Side-chain substitutions in a minibinder against a MarR family protein

The starting design was an 85-residue minibinder, modelled with its first two helices lying against a MarR family protein from Alphaproteobacteria. All structures were computed, and every change in binding reflects a prediction of the variant's interface, not a measurement.

Target sequence: MQQPPLSARFGQQLGVVSTLYRGLIERLLAPHDVTWAQFTLLLHLARRGGPSRISEIAVAIELTQPAVTKVVQKFVNQRLVEVRRDDADARNRLVRITAEGMARLEAMQRSFGPVFVDLLQGWEELDLERLIADLTRLSEKLTALNDAERKR

Starting binder sequence: SKKEIVEAILDILIDEFDIIEKFMIRNGIITEEQEDDLNDKFWDFIEAVQEDGGFTDEALDLFDDFLDDLEEIIEDYLESQEENQ

On the binder's first helix, Ile14, Phe17 and Glu21 gathered around target Pro66, Asp15 formed a salt bridge with target Lys70, and Asp18 and Lys22 met target Thr64. On the second, Asp36 and Asn39 touched target Gln65, while Trp43 lay among target Ile54, Thr69, Val72, Gln73 and Arg93. Binder Asp40, Asp44 and Glu47 faced a basic patch formed by target Arg85, Arg91 and Arg93. Each variant was built from, and compared with, the best design so far, here called the template.

The grip of the E32N variant on the target was predicted to tighten. Neither glutamate nor asparagine at this second-helix position made a steady target contact, although binder Asp18 newly rested against target Pro66. The contacts offered no direct explanation for the gain. E32N was carried forward.

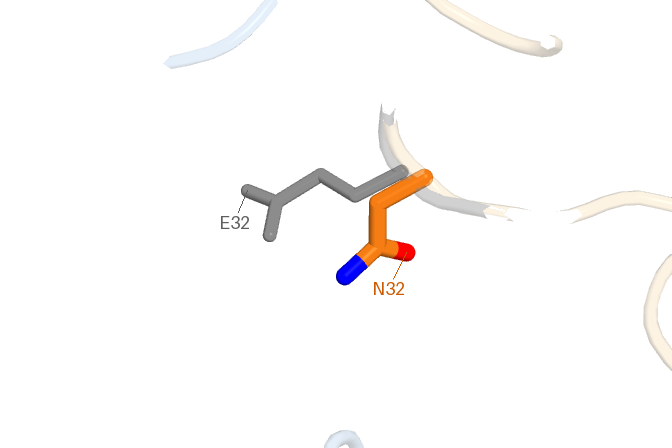
E32N, with the old side chain gray and the new one orange; target residues, blue in close-ups, are too distant to be drawn here. Dashes in these pictures mark polar contacts in a single prediction; some don't hold up in repeat predictions, and the text doesn't count them.

With E47N, the design was predicted to rank far below the template as a binder. Glu47, on the second helix, had formed salt bridges with target Arg85 and Arg93, and the variant could not be placed reliably on the target. Asparagine is shorter and uncharged, so it probably could not hold these arginines.

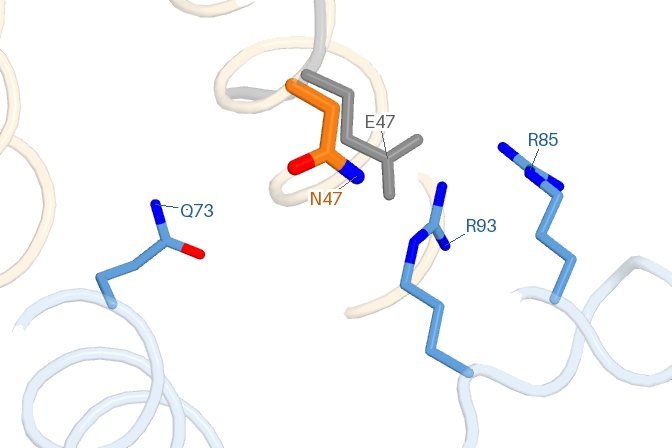
E47N laid onto the template's pose, with target Gln73, Arg85 and Arg93.

Swapped into the template, W43S severely impaired predicted binding. The large ring of binder Trp43 had covered the target surface around Ile54 and Val72, and the residue had hydrogen-bonded to target Thr69. No dependable bound arrangement emerged with serine, which was presumably too small to replace that packing.

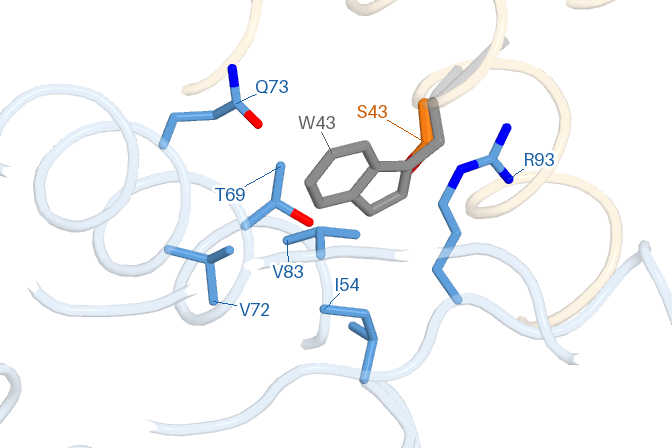
W43S laid onto the template's pose, with target Ile54, Thr69, Val72, Gln73, Val83 and Arg93.

Under F17L, the modelled interface became stronger. Leucine lay against target Pro66, as phenylalanine had, and may have fitted the proline ring better than a rigid aromatic group. Elsewhere, binder Asn32 gained a hydrogen bond to the backbone of target Arg150, and binder Asp40 lost its salt bridge with target Arg93. The template now carried E32N+F17L.

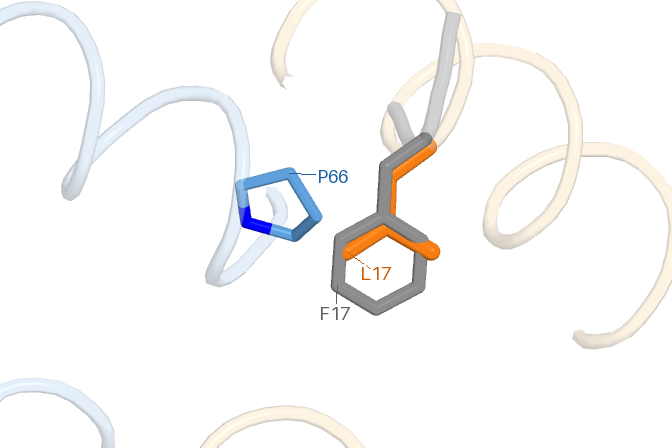
F17L beside target Pro66.

When Q50S was put into the binder, predicted affinity fell. Gln50, on the second helix, had only grazed target Gln73, and serine did the same, so the contacts did not account for the loss. Serine's lower tendency to form a helix may have contributed. Glutamine was kept.

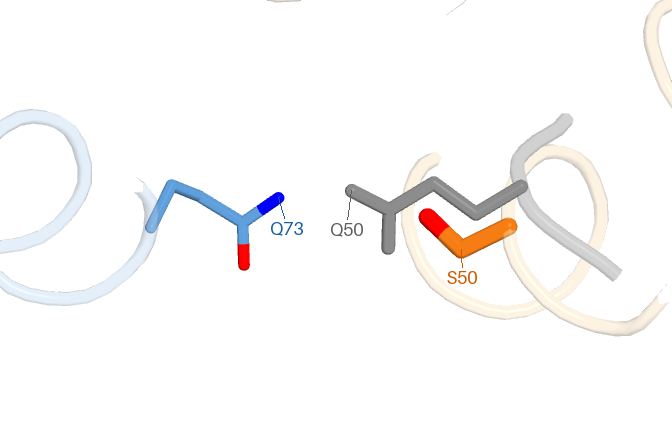
Q50S beside target Gln73.

The computed grip of the L17V+D36N variant loosened greatly. Binder Val17 still touched target Pro66, and binder Asn36 kept the hydrogen bond to target Gln65. However, binder Trp43 lost its hydrogen bond to target Thr69 and its packing against target Gln73, and Asn32 released target Arg150. A shorter, branched side chain or the missing charge may have shifted the helices, but neither substitution was tested alone.

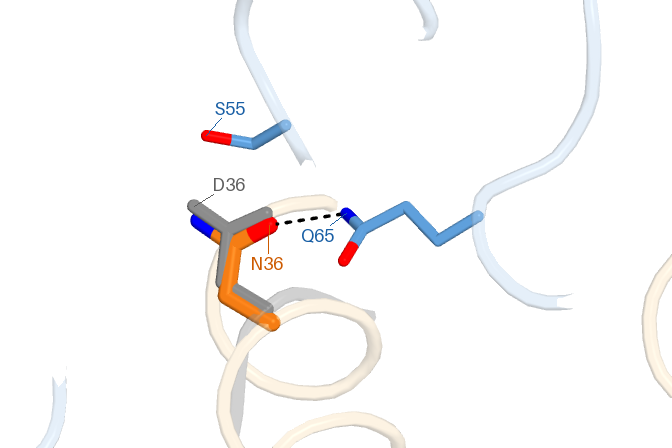
D36N with target Ser55 and Gln65.

With I14T, the design fell far below the template in expected binding. On the first helix, Ile14 had lain against target Pro66, Thr69 and Lys70. Threonine no longer reached Thr69, and the bond from binder Asn32 to target Arg150 also disappeared. Both side chains branch near the backbone, which suggested that isoleucine's extra bulk and nonpolar character mattered here.

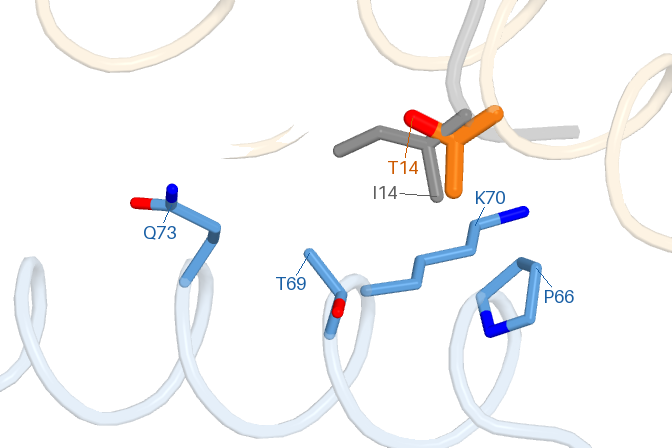
I14T with target Pro66, Thr69, Lys70 and Gln73.

Introduced into the template, N39E sharply reduced modelled binding. Glutamate kept the contact with target Gln65 and added a hydrogen bond to target Thr69, while binder Glu7 and Glu35 reached target Asn77 and Gln65, respectively. Against this, binder Trp43 parted from target Gln73, and Asn32 from target Arg150. A longer, charged side chain one turn from the tryptophan may have disturbed its seating.

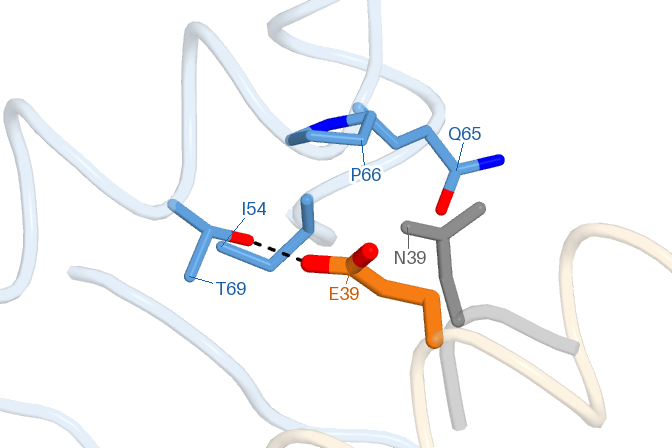
N39E with target Ile54, Gln65, Pro66 and Thr69.

Under E35D, the predicted interface became neither appreciably stronger nor weaker, and the template was retained. Binder Glu35 had formed a salt bridge with target Arg152, whereas the shorter aspartate merely brushed target Gln65. Binder Asn39 gained contact with target Pro66, and Asn32 again lost target Arg150. These links to the target's terminal loop therefore seemed dispensable.

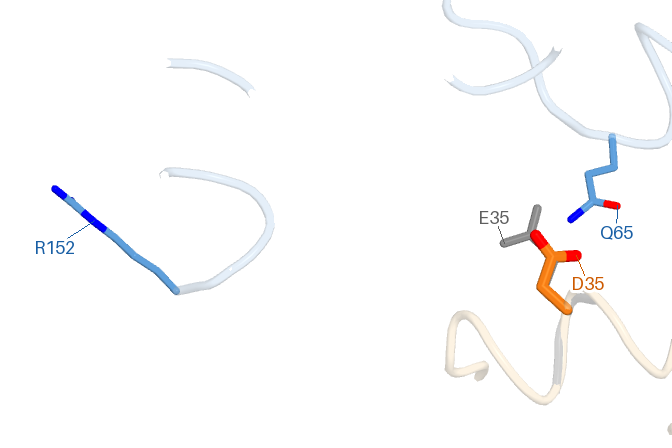
E35D with target Gln65 and Arg152.

When D44N+Q50T was placed in the binder, computed affinity dropped. The salt bridges from Asp44 to target Arg85 and Arg93 became hydrogen bonds, and Thr50 bonded to target Gln73, which glutamine had only skimmed. Binder Asp40 traded its backbone hydrogen bond to target Arg93 for a salt bridge, and Trp43 left target Ile54. Lost charge beside the arginines was a plausible cause, though the threonine could also have been responsible.

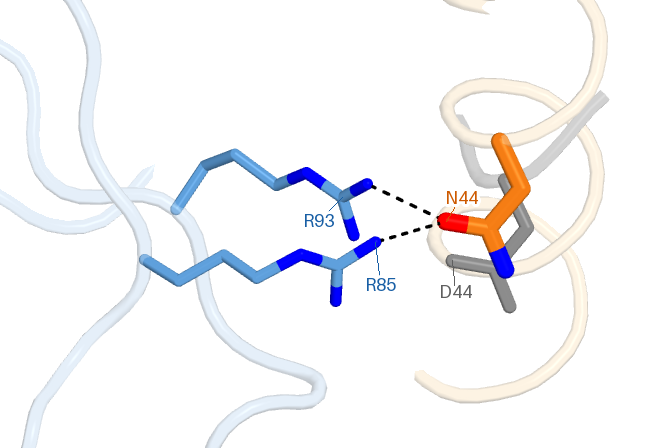
D44N with target Arg85 and Arg93.

The D15F+W43S variant was predicted to grip the target far more loosely. It removed both the carboxylate that had paired with target Lys70 and the ring that had covered target Ile54 and Val72, and its position on the target was uncertain. Because W43S alone had been similarly damaging, the effect of D15F could not be judged.

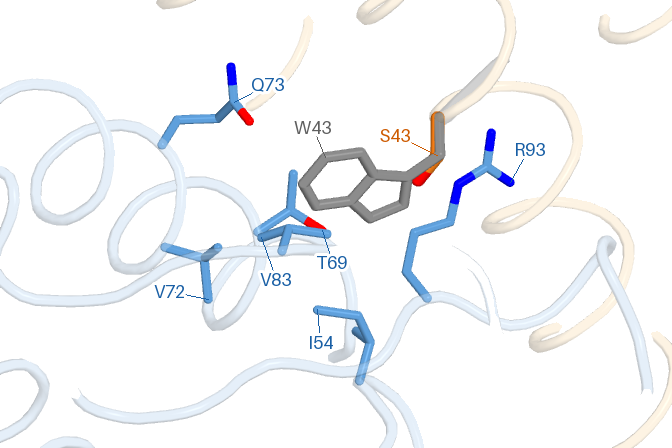
W43S from the double variant, laid onto the template's pose, with target Ile54, Thr69, Val72, Gln73, Val83 and Arg93.

With L17A+E21R, predicted binding ranked far below that of the template. Binder Leu17 and Glu21 had both rested on target Pro66, and no convincing complex was obtained after their replacement. Alanine may have left the proline poorly covered, or arginine may have been repelled by the generally basic site. The pair did not separate these possibilities.

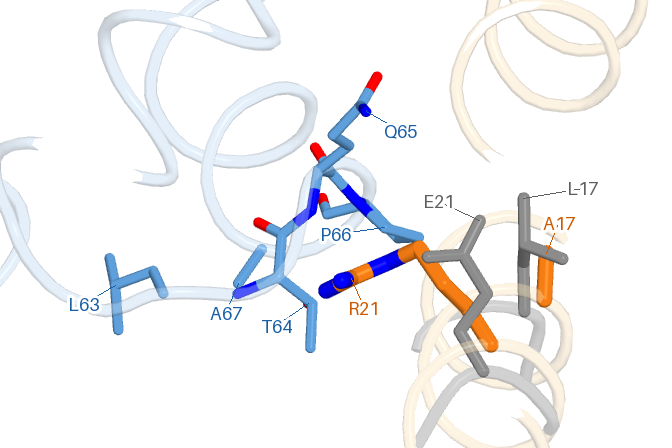
L17A+E21R laid onto the template's pose, with target Leu63, Thr64, Gln65, Pro66 and Ala67.

Swapped into the template, E47D left expected binding essentially unaltered and was not adopted. Aspartate preserved the salt bridges to target Arg85 and Arg93 despite its shorter reach. Since aspartate and asparagine are close in size, the contrast with E47N pointed to negative charge as the requirement at this position.

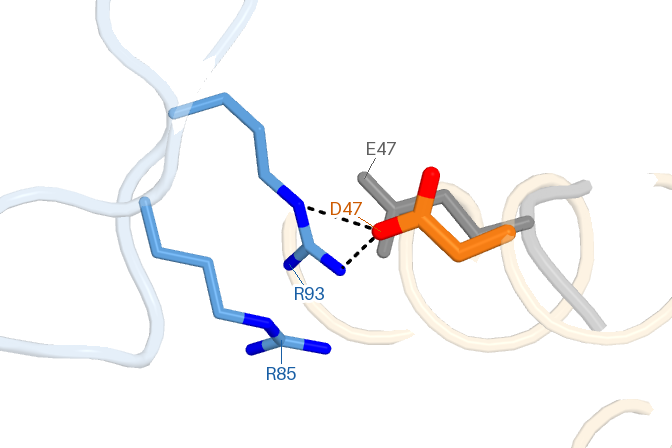
E47D with target Arg85 and Arg93.

Under I19A+D40S, the computed interface grew stronger. Position 19, on the first helix, had no steady target contact before or after. Ser40 kept aspartate's packing against target Arg91 and its backbone hydrogen bond to target Arg93, and added a hydrogen bond to the backbone of Arg91. Binder Gln50 also bonded to target Gln73. A small hydroxyl side chain may have suited the target's loop at Arg91, but neither substitution could be credited alone. Both joined the template.

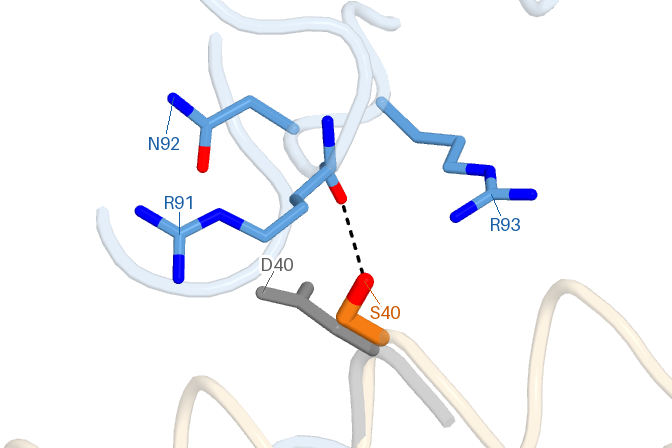
D40S with target Arg91, Asn92 and Arg93.

When E7Q+N39L was introduced, predicted affinity declined. Binder Gln7 grazed target Gln73 as well as Asn77, which glutamate had touched lightly, and Leu39 reached target Ile54 in addition to Gln65. Binder Asp18 and Glu35 gained packing against target Pro66 and Gln65, respectively, but binder Ile25 and Asn32 lost hold of target Arg152. As with N39E, added contact at position 39 brought no net benefit, although E7Q may have shared in this loss.

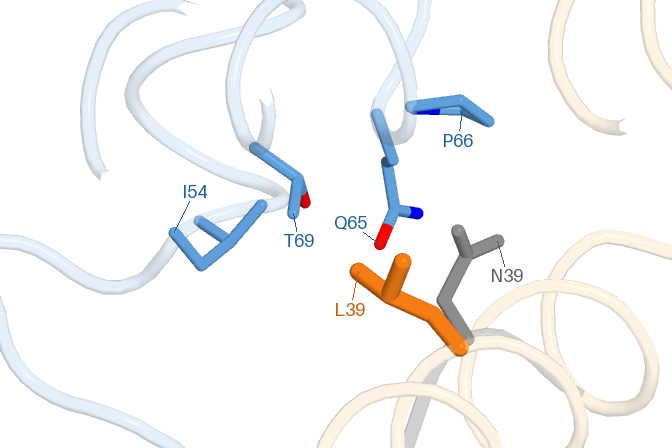
N39L with target Ile54, Gln65, Pro66 and Thr69.

The modelled grip of the E21Y+D37G variant slackened greatly. Binder Tyr21 kept target Pro66 and extended to target Thr64, while Gly37 gave up aspartate's salt bridge with target Arg91. Binder Glu35 and Asn39 made new contacts with target Gln65, and binder Ile25 and Asn32 separated from target Arg152. The lost salt bridge, glycine's tendency to destabilize a helix and tyrosine's bulk were all possible causes.

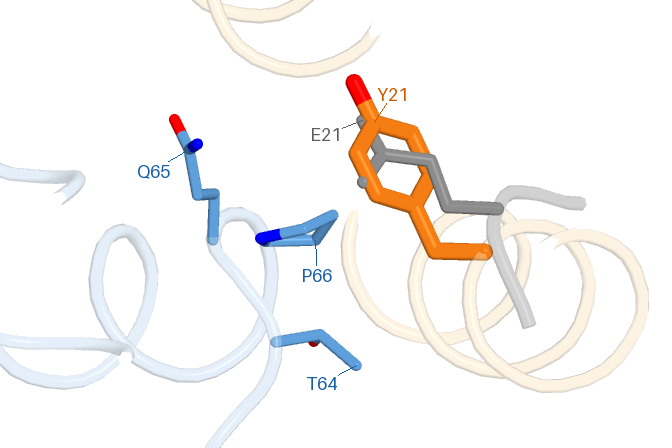
E21Y with target Thr64, Gln65 and Pro66.

With D15S+E47N, the design was expected to be a far poorer binder than the template. The substitutions removed the charges that had paired with target Lys70, Arg85 and Arg93, and no reliable placement was found. E47N had produced a large loss by itself, so the importance of binder Asp15 remained unresolved.

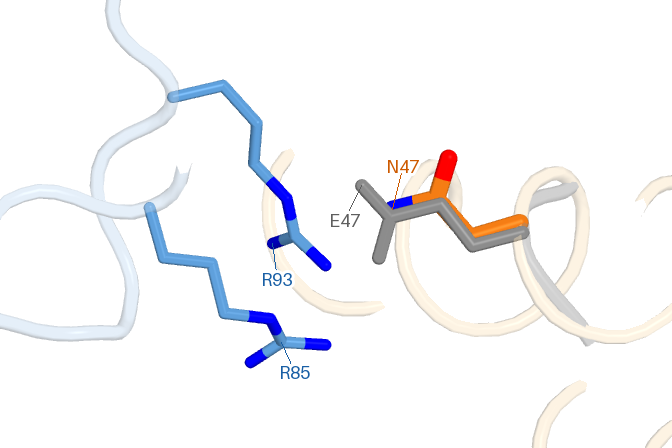
E47N from the double variant, laid onto the template's pose, with target Arg85 and Arg93.

Placed in the template, S40N made little difference to predicted binding and was not carried forward. Asparagine kept the packing against target Arg91 and the backbone hydrogen bond to target Arg93, but exchanged serine's bond to the Arg91 backbone for one to target Asn92. Either neutral polar side chain appeared able to find a partner here.

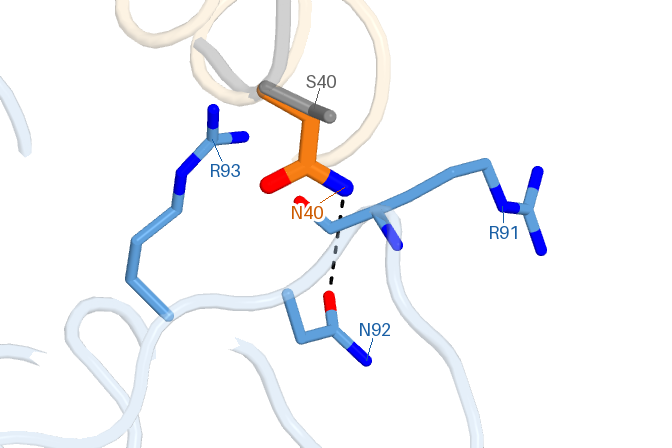
S40N with target Arg91, Asn92 and Arg93.

The best design overall carried F17L+I19A+E32N+D40S. It was predicted to bind far better than the starting design, and its interface was modelled with confidence.

Final binder sequence: SKKEIVEAILDILIDELDAIEKFMIRNGIITNEQEDDLNSKFWDFIEAVQEDGGFTDEALDLFDDFLDDLEEIIEDYLESQEENQ

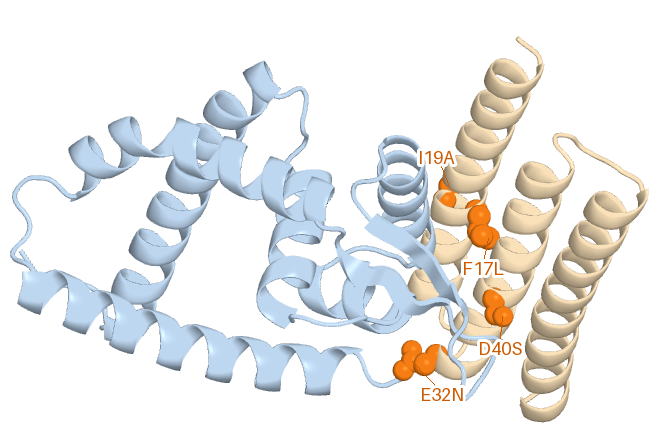
The final complex, with the target pale blue, the binder pale orange and the side chains of F17L, I19A, E32N and D40S as orange spheres.

Taken together, the predictions favored a binder whose second helix set a large aromatic residue, Trp43, against target Ile54, Thr69 and Val72, and a negative charge at position 47, either glutamate or aspartate, against target Arg85 and Arg93. Binder Asp44 probably reinforced that pairing. On the first helix, they favored substantial aliphatic side chains, Ile14 and Leu17, around target Pro66. Neutral polar residues suited the surrounding binder positions, with asparagine at 32 and 39, serine or asparagine at 40, and glutamine at 50. Binder Asp15, Glu21, Asp36 and Asp37 were changed only alongside other residues, so keeping them was a cautious choice and not a demonstrated need.

The predictions disfavored small polar replacements at binder positions 14, 43 and 50, loss of the charge at 47, and glutamate at 39. Several variants gained contacts yet were predicted to bind less well, so a new hydrogen bond was a poor guide by itself. Preserving the nonpolar packing and the acidic face opposite target Arg85 and Arg93 appeared to matter more.